The target is a bacterial type II secretion system protein E domain-containing protein, possibly just one domain of it.

Target sequence: MDIDEFVALSVKHNASDLHLCTGQRPMLRIDGELRGVAEAESVAPAQMATWCEALLTQEQRQQLQQNGQLDLALALAGGIRLRANFFLQNGGLSVALRRIASACPTLAELGTPEIVPAL

Starting nanobody binder, numbered sequentially: QVQLQESGGGLVQAGDSLRLSCTTSGSVFRFFTMGWFRQAPGEEREFGASIDPDGSTNYADSVKGRFTISRDNAKNTVYLQMNSLKAEDTAVYYCAAQLWRRGSGASGYTYWGQGTQVTVSS

Modelled complex:
Amino acid sequence: MDIDEFVALSVKHNASDLHLCTGQRPMLRIDGELRGVAEAESVAPAQMATWCEALLTQEQRQQLQQNGQLDLALALAGGIRLRANFFLQNGGLSVALRRIASACPTLAELGTPEIVPAL
Amino acid sequence: QVQLQESGGGLVQAGDSLRLSCTTSGSVFRFFTMGWFRQAPGEEREFGASIDPDGSTNYADSVKGRFTISRDNAKNTVYLQMNSLKAEDTAVYYCAAQLWRRGSGASGYTYWGQGTQVTVSS
């Protein structure tokens, strides 16, 4: 199962988080509860490396190697946004993907009330 | 495993219509943006049309008004209705899928079919 399929499953189940850790089964957080992805095997180091190449530019991979972690925003073609955190640990590379809410500016944040009082 | 297979290509006359189909093997098809690309001999793959999970569509200027992309999530199928075909529409047509927002070009798409030949004779 490719990383795109795991991400799509997380959307299908309305999960808040997807955890992909080298040496562990993929995990979803659904309604606050962690659940293993059915029929998924533990993530092999080679599989994780393939997923990093699929998600990250060469420059981003260099940043991850240099800093031991990388944090970025990703968007699905359908408009859902994710926060991805990649980090190196003793057992290998891990990635946590968290679904983020779309943030819209409020009228106060846009400063609209300052204009309105001119009435 | 996402796998794509095109069908419906063939030889037609200029002015004719043709409908291409692309079936997918994944259980998560409805979350992907689906696209049709085409490649004439000696040329690079060219964007034709796309349809998002919410049904929003995008078309290349060269096909706008003549081609219509649609999807049937229950059948895991995307269609390309091609009307008013011209000789310059002769190409191999590829179905493609992407999950991530990476632009409309071919480099943004992760999964590809084998292609189906469309030949338009004058």

All structures and binding effects here are computed predictions, not laboratory measurements.

Q: Is L99M predicted to be beneficial, detrimental or neutral?

A: Detrimental. In the binder's CDR3, methionine keeps leucine's packing against target D4, V7 and L76, but the backbone hydrogen bond to target A77 and several CDR1 contacts disappear. Branched leucine may seat the loop better. The starting design remains the parent sequence, the best so far.

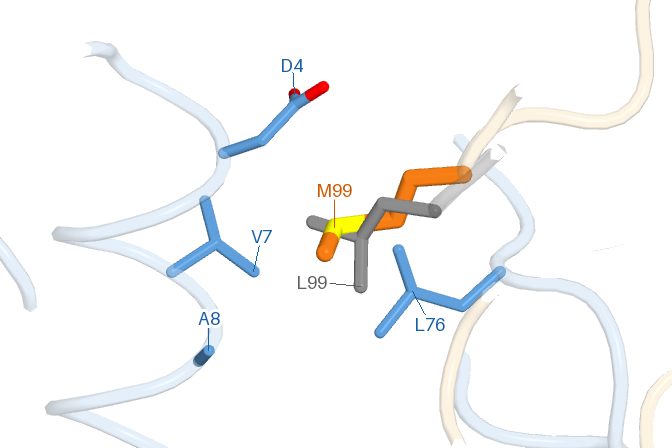
L99M near target D4, V7, A8 and L76, with the old side chain gray, the new orange and target residues blue. The close-ups each come from a single predicted structure, whose polar contacts are dashed; the text counts only contacts that most of the models share.

Q: Does P53G strengthen predicted binding?

A: No, it gets far weaker. The CDR2 proline rests against target G78, whereas the variant has no reliable binding pose. Glycine removes that ring and may loosen the loop.

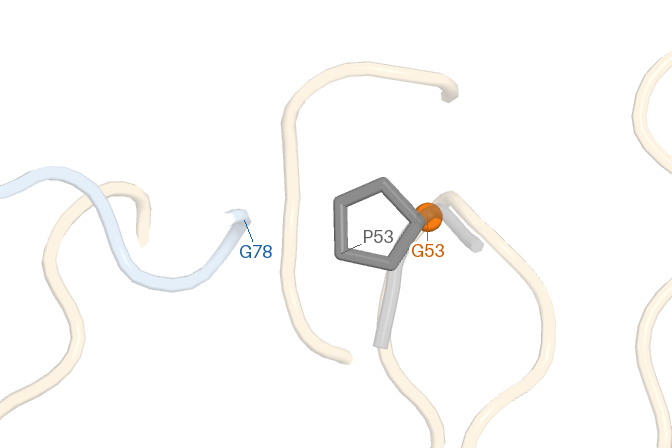
P53G overlaid on the parent pose, near target G78.

Q: Does Y111N undermine the parent sequence's predicted binding?

A: Yes, severely. This CDR3 tyrosine hydrogen-bonds to target D2 and packs against D4. Asparagine, polar but probably too short to do both, leaves the pose uncertain.

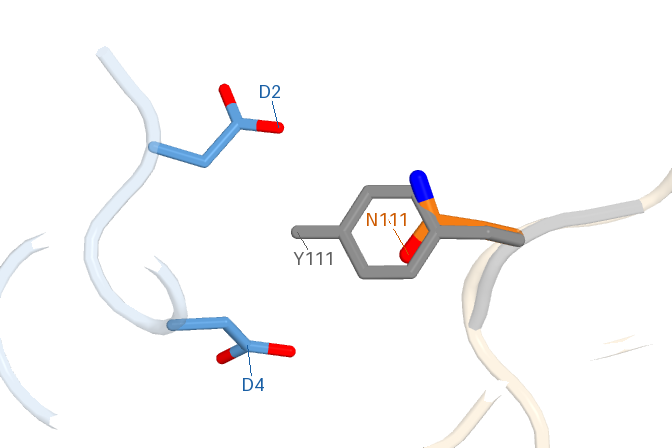
Y111N overlaid on the parent pose, near target D2 and D4.

Q: Which predicted label fits R102H: beneficial, detrimental or neutral?

A: Strongly detrimental. The CDR3 arginine hydrogen-bonds to the backbone of A54, in a target helix. Histidine may lack the reach, and no dependable pose emerges.

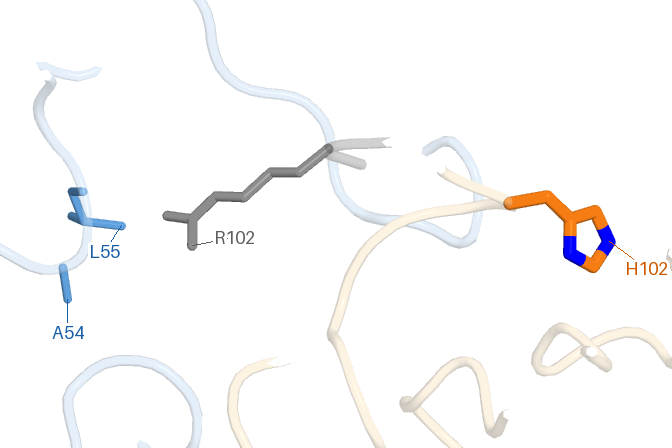
R102H overlaid on the parent pose, near target A54 and L55.

Q: Is F31K expected to strengthen binding?

A: No, it weakens it. The CDR1 phenylalanine covers A8, V11 and K12 on the target's first helix. Lysine instead forms a salt bridge with target D4, the pose shifts, and binder Q1, V2 and V28 lose helix contacts. The charge pair apparently cannot repay the lost packing.

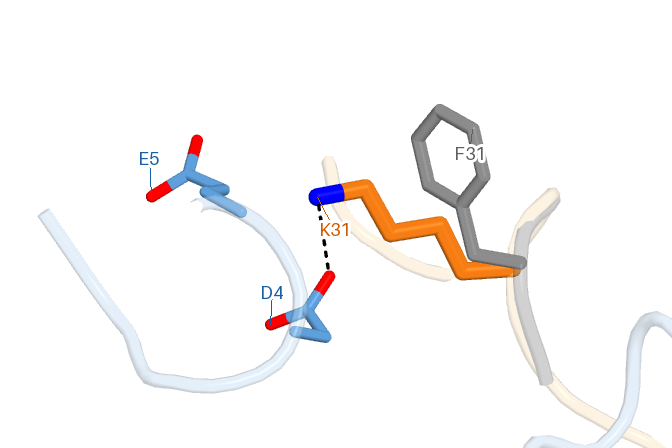
F31K near target D4 and E5, with the old binder overlaid on the new pose.

Q: Does D52I undermine predicted binding?

A: Yes, badly, and the pose becomes unreliable. This CDR2 aspartate only grazes target A77, so its contacts cannot explain the loss; it may support the loop's shape.

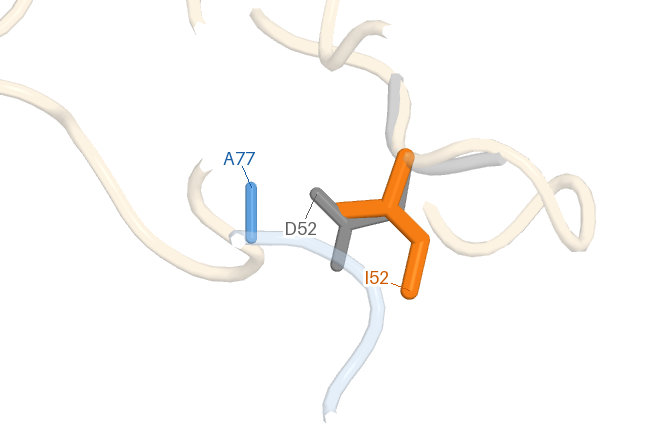
D52I overlaid on the parent pose, near target A77.

Q: Is R102E modelled as beneficial, detrimental or neutral?

A: Highly detrimental, with no trustworthy pose. Glutamate reverses the charge and cannot donate arginine's hydrogen bond to the target's A54 backbone, a likely cause.

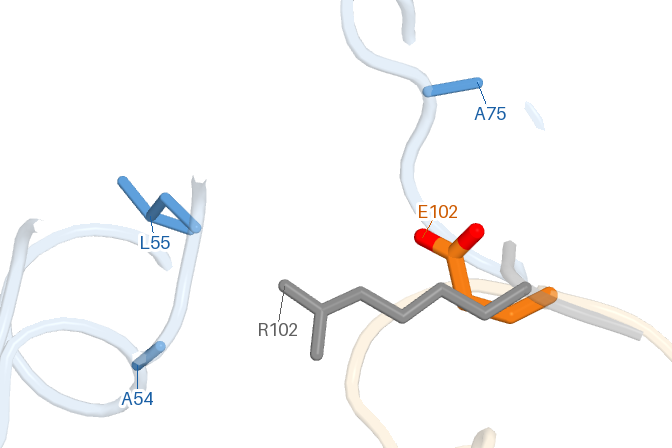
R102E overlaid on the parent pose, near target A54, L55 and A75.

Q: Does Y111F strengthen computed binding?

A: No, it weakens it. Phenylalanine packs against target D2, D4 and E5 but lacks the hydroxyl that bonded to D2. Although binder T110 gains a hydrogen bond to D4, this acidic patch seems to prefer a ring with a polar group.

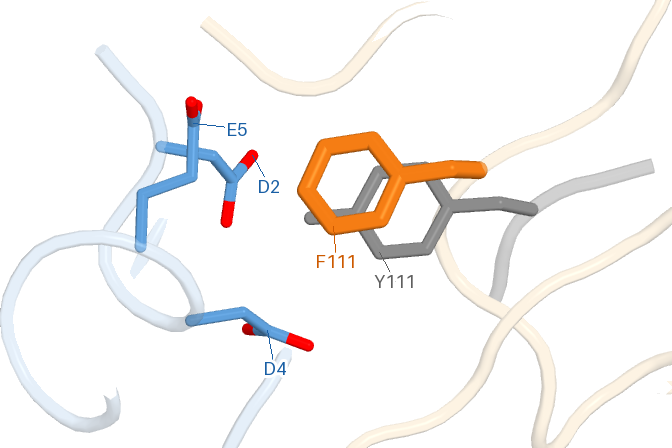
Y111F beside target D2, D4 and E5.

Q: Is L99R predicted to undermine the interface?

A: Yes, severely, leaving no credible pose. Leucine lies against target V7 and L76, where burying arginine's charge is probably costly, even with acidic D4 nearby.

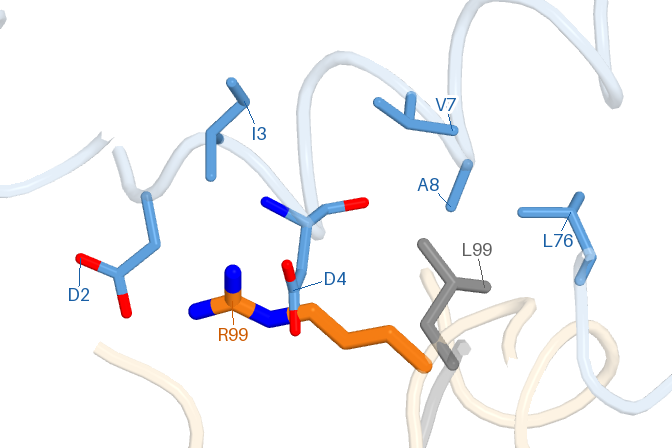
L99R overlaid on the parent pose, near target D2, I3, D4, V7, A8 and L76.

Q: Is S27T expected to be beneficial, detrimental or neutral?

A: Very detrimental, with the binder's placement uncertain. The CDR1 serine merely brushes target K12, and threonine adds just a methyl group. The contacts do not account for so large an effect.

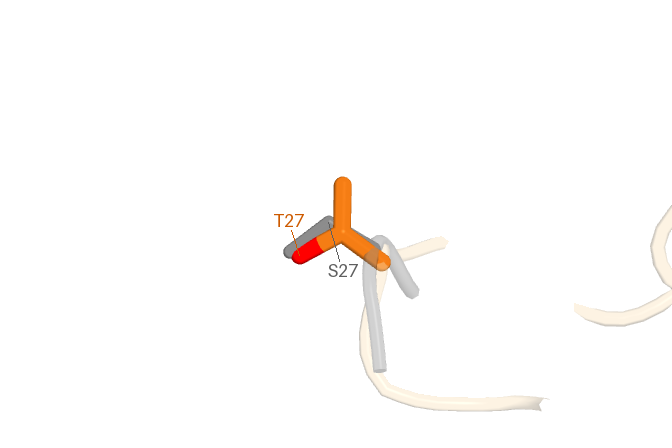
S27T overlaid on the parent pose, with no target residue close enough to draw.

Q: Does W100F strengthen predicted binding?

A: Yes, it does. The CDR3 tryptophan hydrogen-bonds to target D4 and packs against hydrophobic V7, L55, L74, L76 and L82. Phenylalanine gives up that bond and L82 but keeps the other four and packs against D4. Binder L99 loses its backbone bond to target A77 while reaching A8, and binder R101 gains contact with L76. The smaller ring may settle more comfortably into this nonpolar patch. W100F enters the parent sequence.

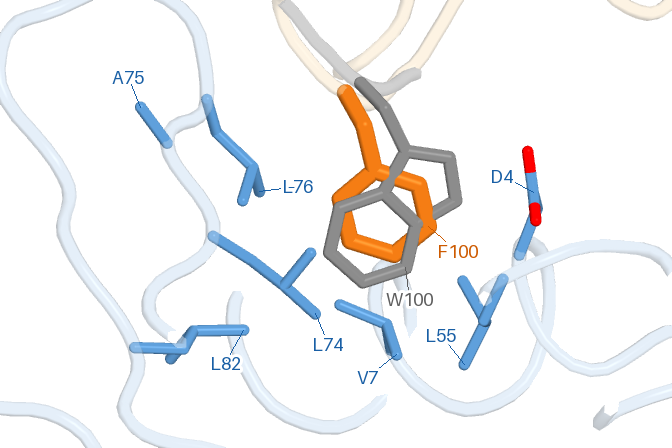
W100F among target D4, V7, L55, L74, A75, L76 and L82.

Q: Does R101N undermine the new parent sequence's predicted binding?

A: Yes, greatly, and the pose is doubtful. This CDR3 arginine pairs backbone to backbone with A75 in a target strand and lies along A75, L76 and A77. Asparagine is probably too short to cover that stretch.

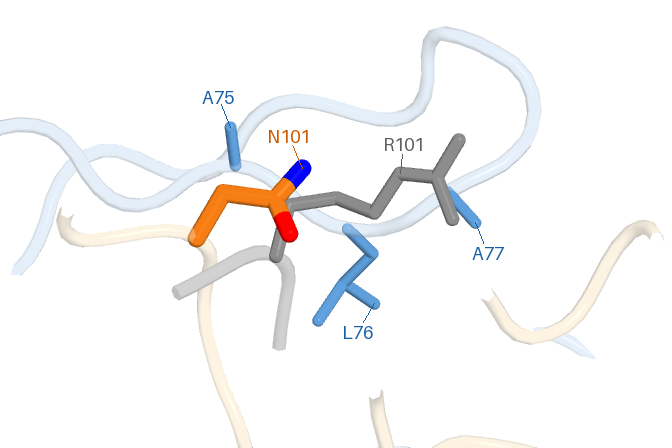
R101N beside target A75, L76 and A77.

Q: Is Y111H predicted to be beneficial, detrimental or neutral?

A: Neutral. Histidine keeps the hydrogen bond to target D2 but loses packing on D4, while binder V2 and T110 gain bonds to target E5 and D4. A polar ring appears sufficient, but the parent sequence keeps tyrosine.

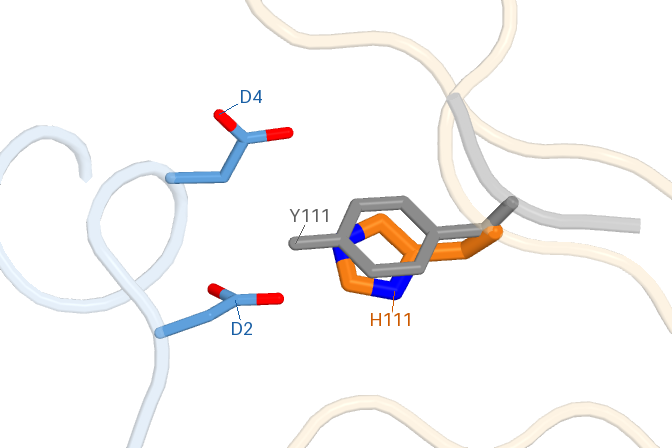
Y111H beside target D2 and D4.

Q: Does R102M strengthen modelled binding?

A: No, it becomes much weaker, without a reliable pose. Methionine is long but cannot donate a hydrogen bond to target A54, suggesting that length alone is insufficient.

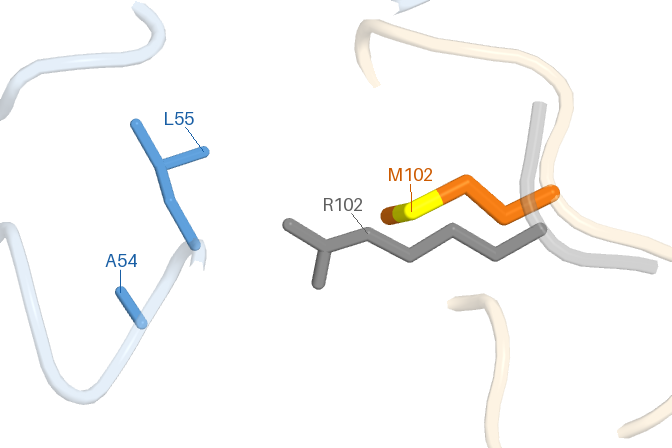
R102M overlaid on the parent pose, near target A54 and L55.

Q: Is R101S expected to undermine binding?

A: Yes, severely. Serine retains the backbone bond and packing with target A75 but loses L76 and A77. As with asparagine, arginine's long side chain seems to be missed.

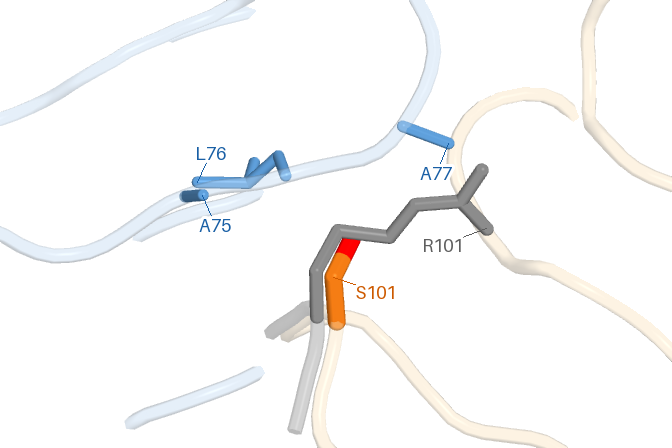
R101S beside target A75, L76 and A77.

Q: Which predicted label suits R102I: beneficial, detrimental or neutral?

A: Strongly detrimental, with no convincing pose. Nonpolar isoleucine cannot replace the bond to target A54. Histidine, glutamate, methionine and isoleucine all lack arginine's combination of reach and hydrogen-bond donors, which may explain their shared result.

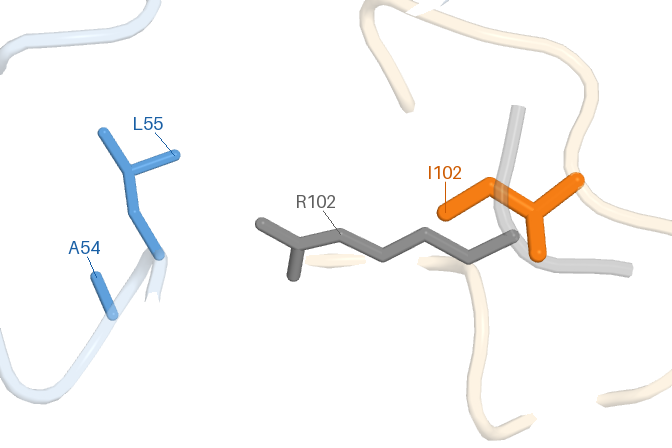
R102I overlaid on the parent pose, near target A54 and L55.

Q: Does V28L strengthen predicted binding?

A: No, it gets far weaker, and the pose is unresolved. The CDR1 valine sits against target E5, A8 and L9. Leucine is also hydrophobic, but its extra length may crowd the helix.

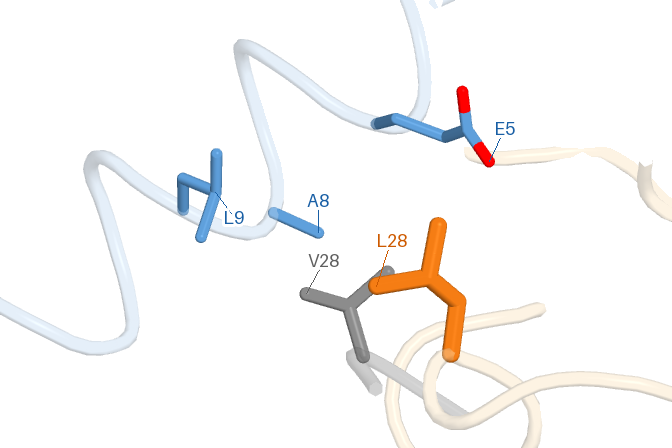
V28L beside target E5, A8 and L9.

Q: Does T33R undermine the parent sequence's predicted binding?

A: No, it builds on it. The CDR1 threonine hardly reaches A77 in a target loop, whereas arginine packs against it. Binder V2 and S27 gain hydrogen bonds to target E5 and K12, and binder F32 moves its contact from D4 to A8, though binder V28 and R101 each lose some packing. Added reach and a resettled CDR1 plausibly explain the gain. T33R is carried forward.

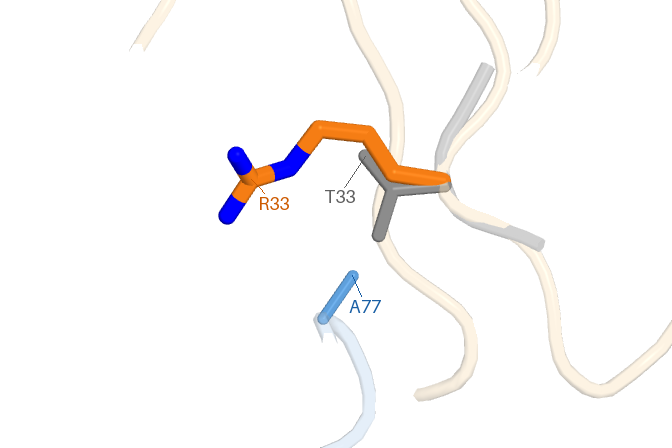
T33R beside target A77.

The best design overall is T33R+W100F, predicted to bind far better than the start, with a confidently modelled interface.

Final sequence: QVQLQESGGGLVQAGDSLRLSCTTSGSVFRFFRMGWFRQAPGEEREFGASIDPDGSTNYADSVKGRFTISRDNAKNTVYLQMNSLKAEDTAVYYCAAQLFRRGSGASGYTYWGQGTQVTVSS

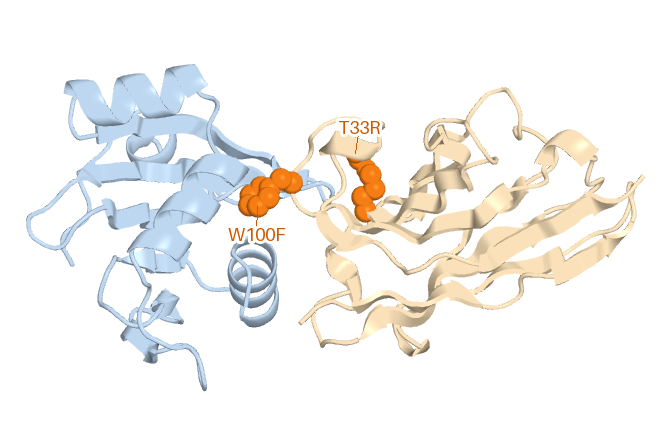
The whole final complex, with the target pale blue, the binder pale orange and the changed side chains as orange spheres.

The predictions favor a hydrophobic CDR3 core: branched L99 against target V7 and L76, and phenylalanine rather than tryptophan at 100 against target V7, L55, L74 and L76. Beside it, they favor long arginines, with R101 along the target strand at A75 and R102 bonding to the target's A54 backbone. Position 111 prefers a polar ring, tyrosine or histidine, near acidic target D2 and D4, although the final tyrosine shows only packing on D4.

Along the target's first helix, the models favor compact V28, aromatic F31 and small, polar S27, supported by backbone bonds from binder Q1 and V2 to target E5. At the target's A77 and G78 loop, they favor the binder's long R33 and rigid P53, with D52 retained.

The predictions argue against adding charge at binder positions 31 or 99, shortening 101, replacing R102, enlarging 27 or 28, or assuming that a residue with little target contact is free to change.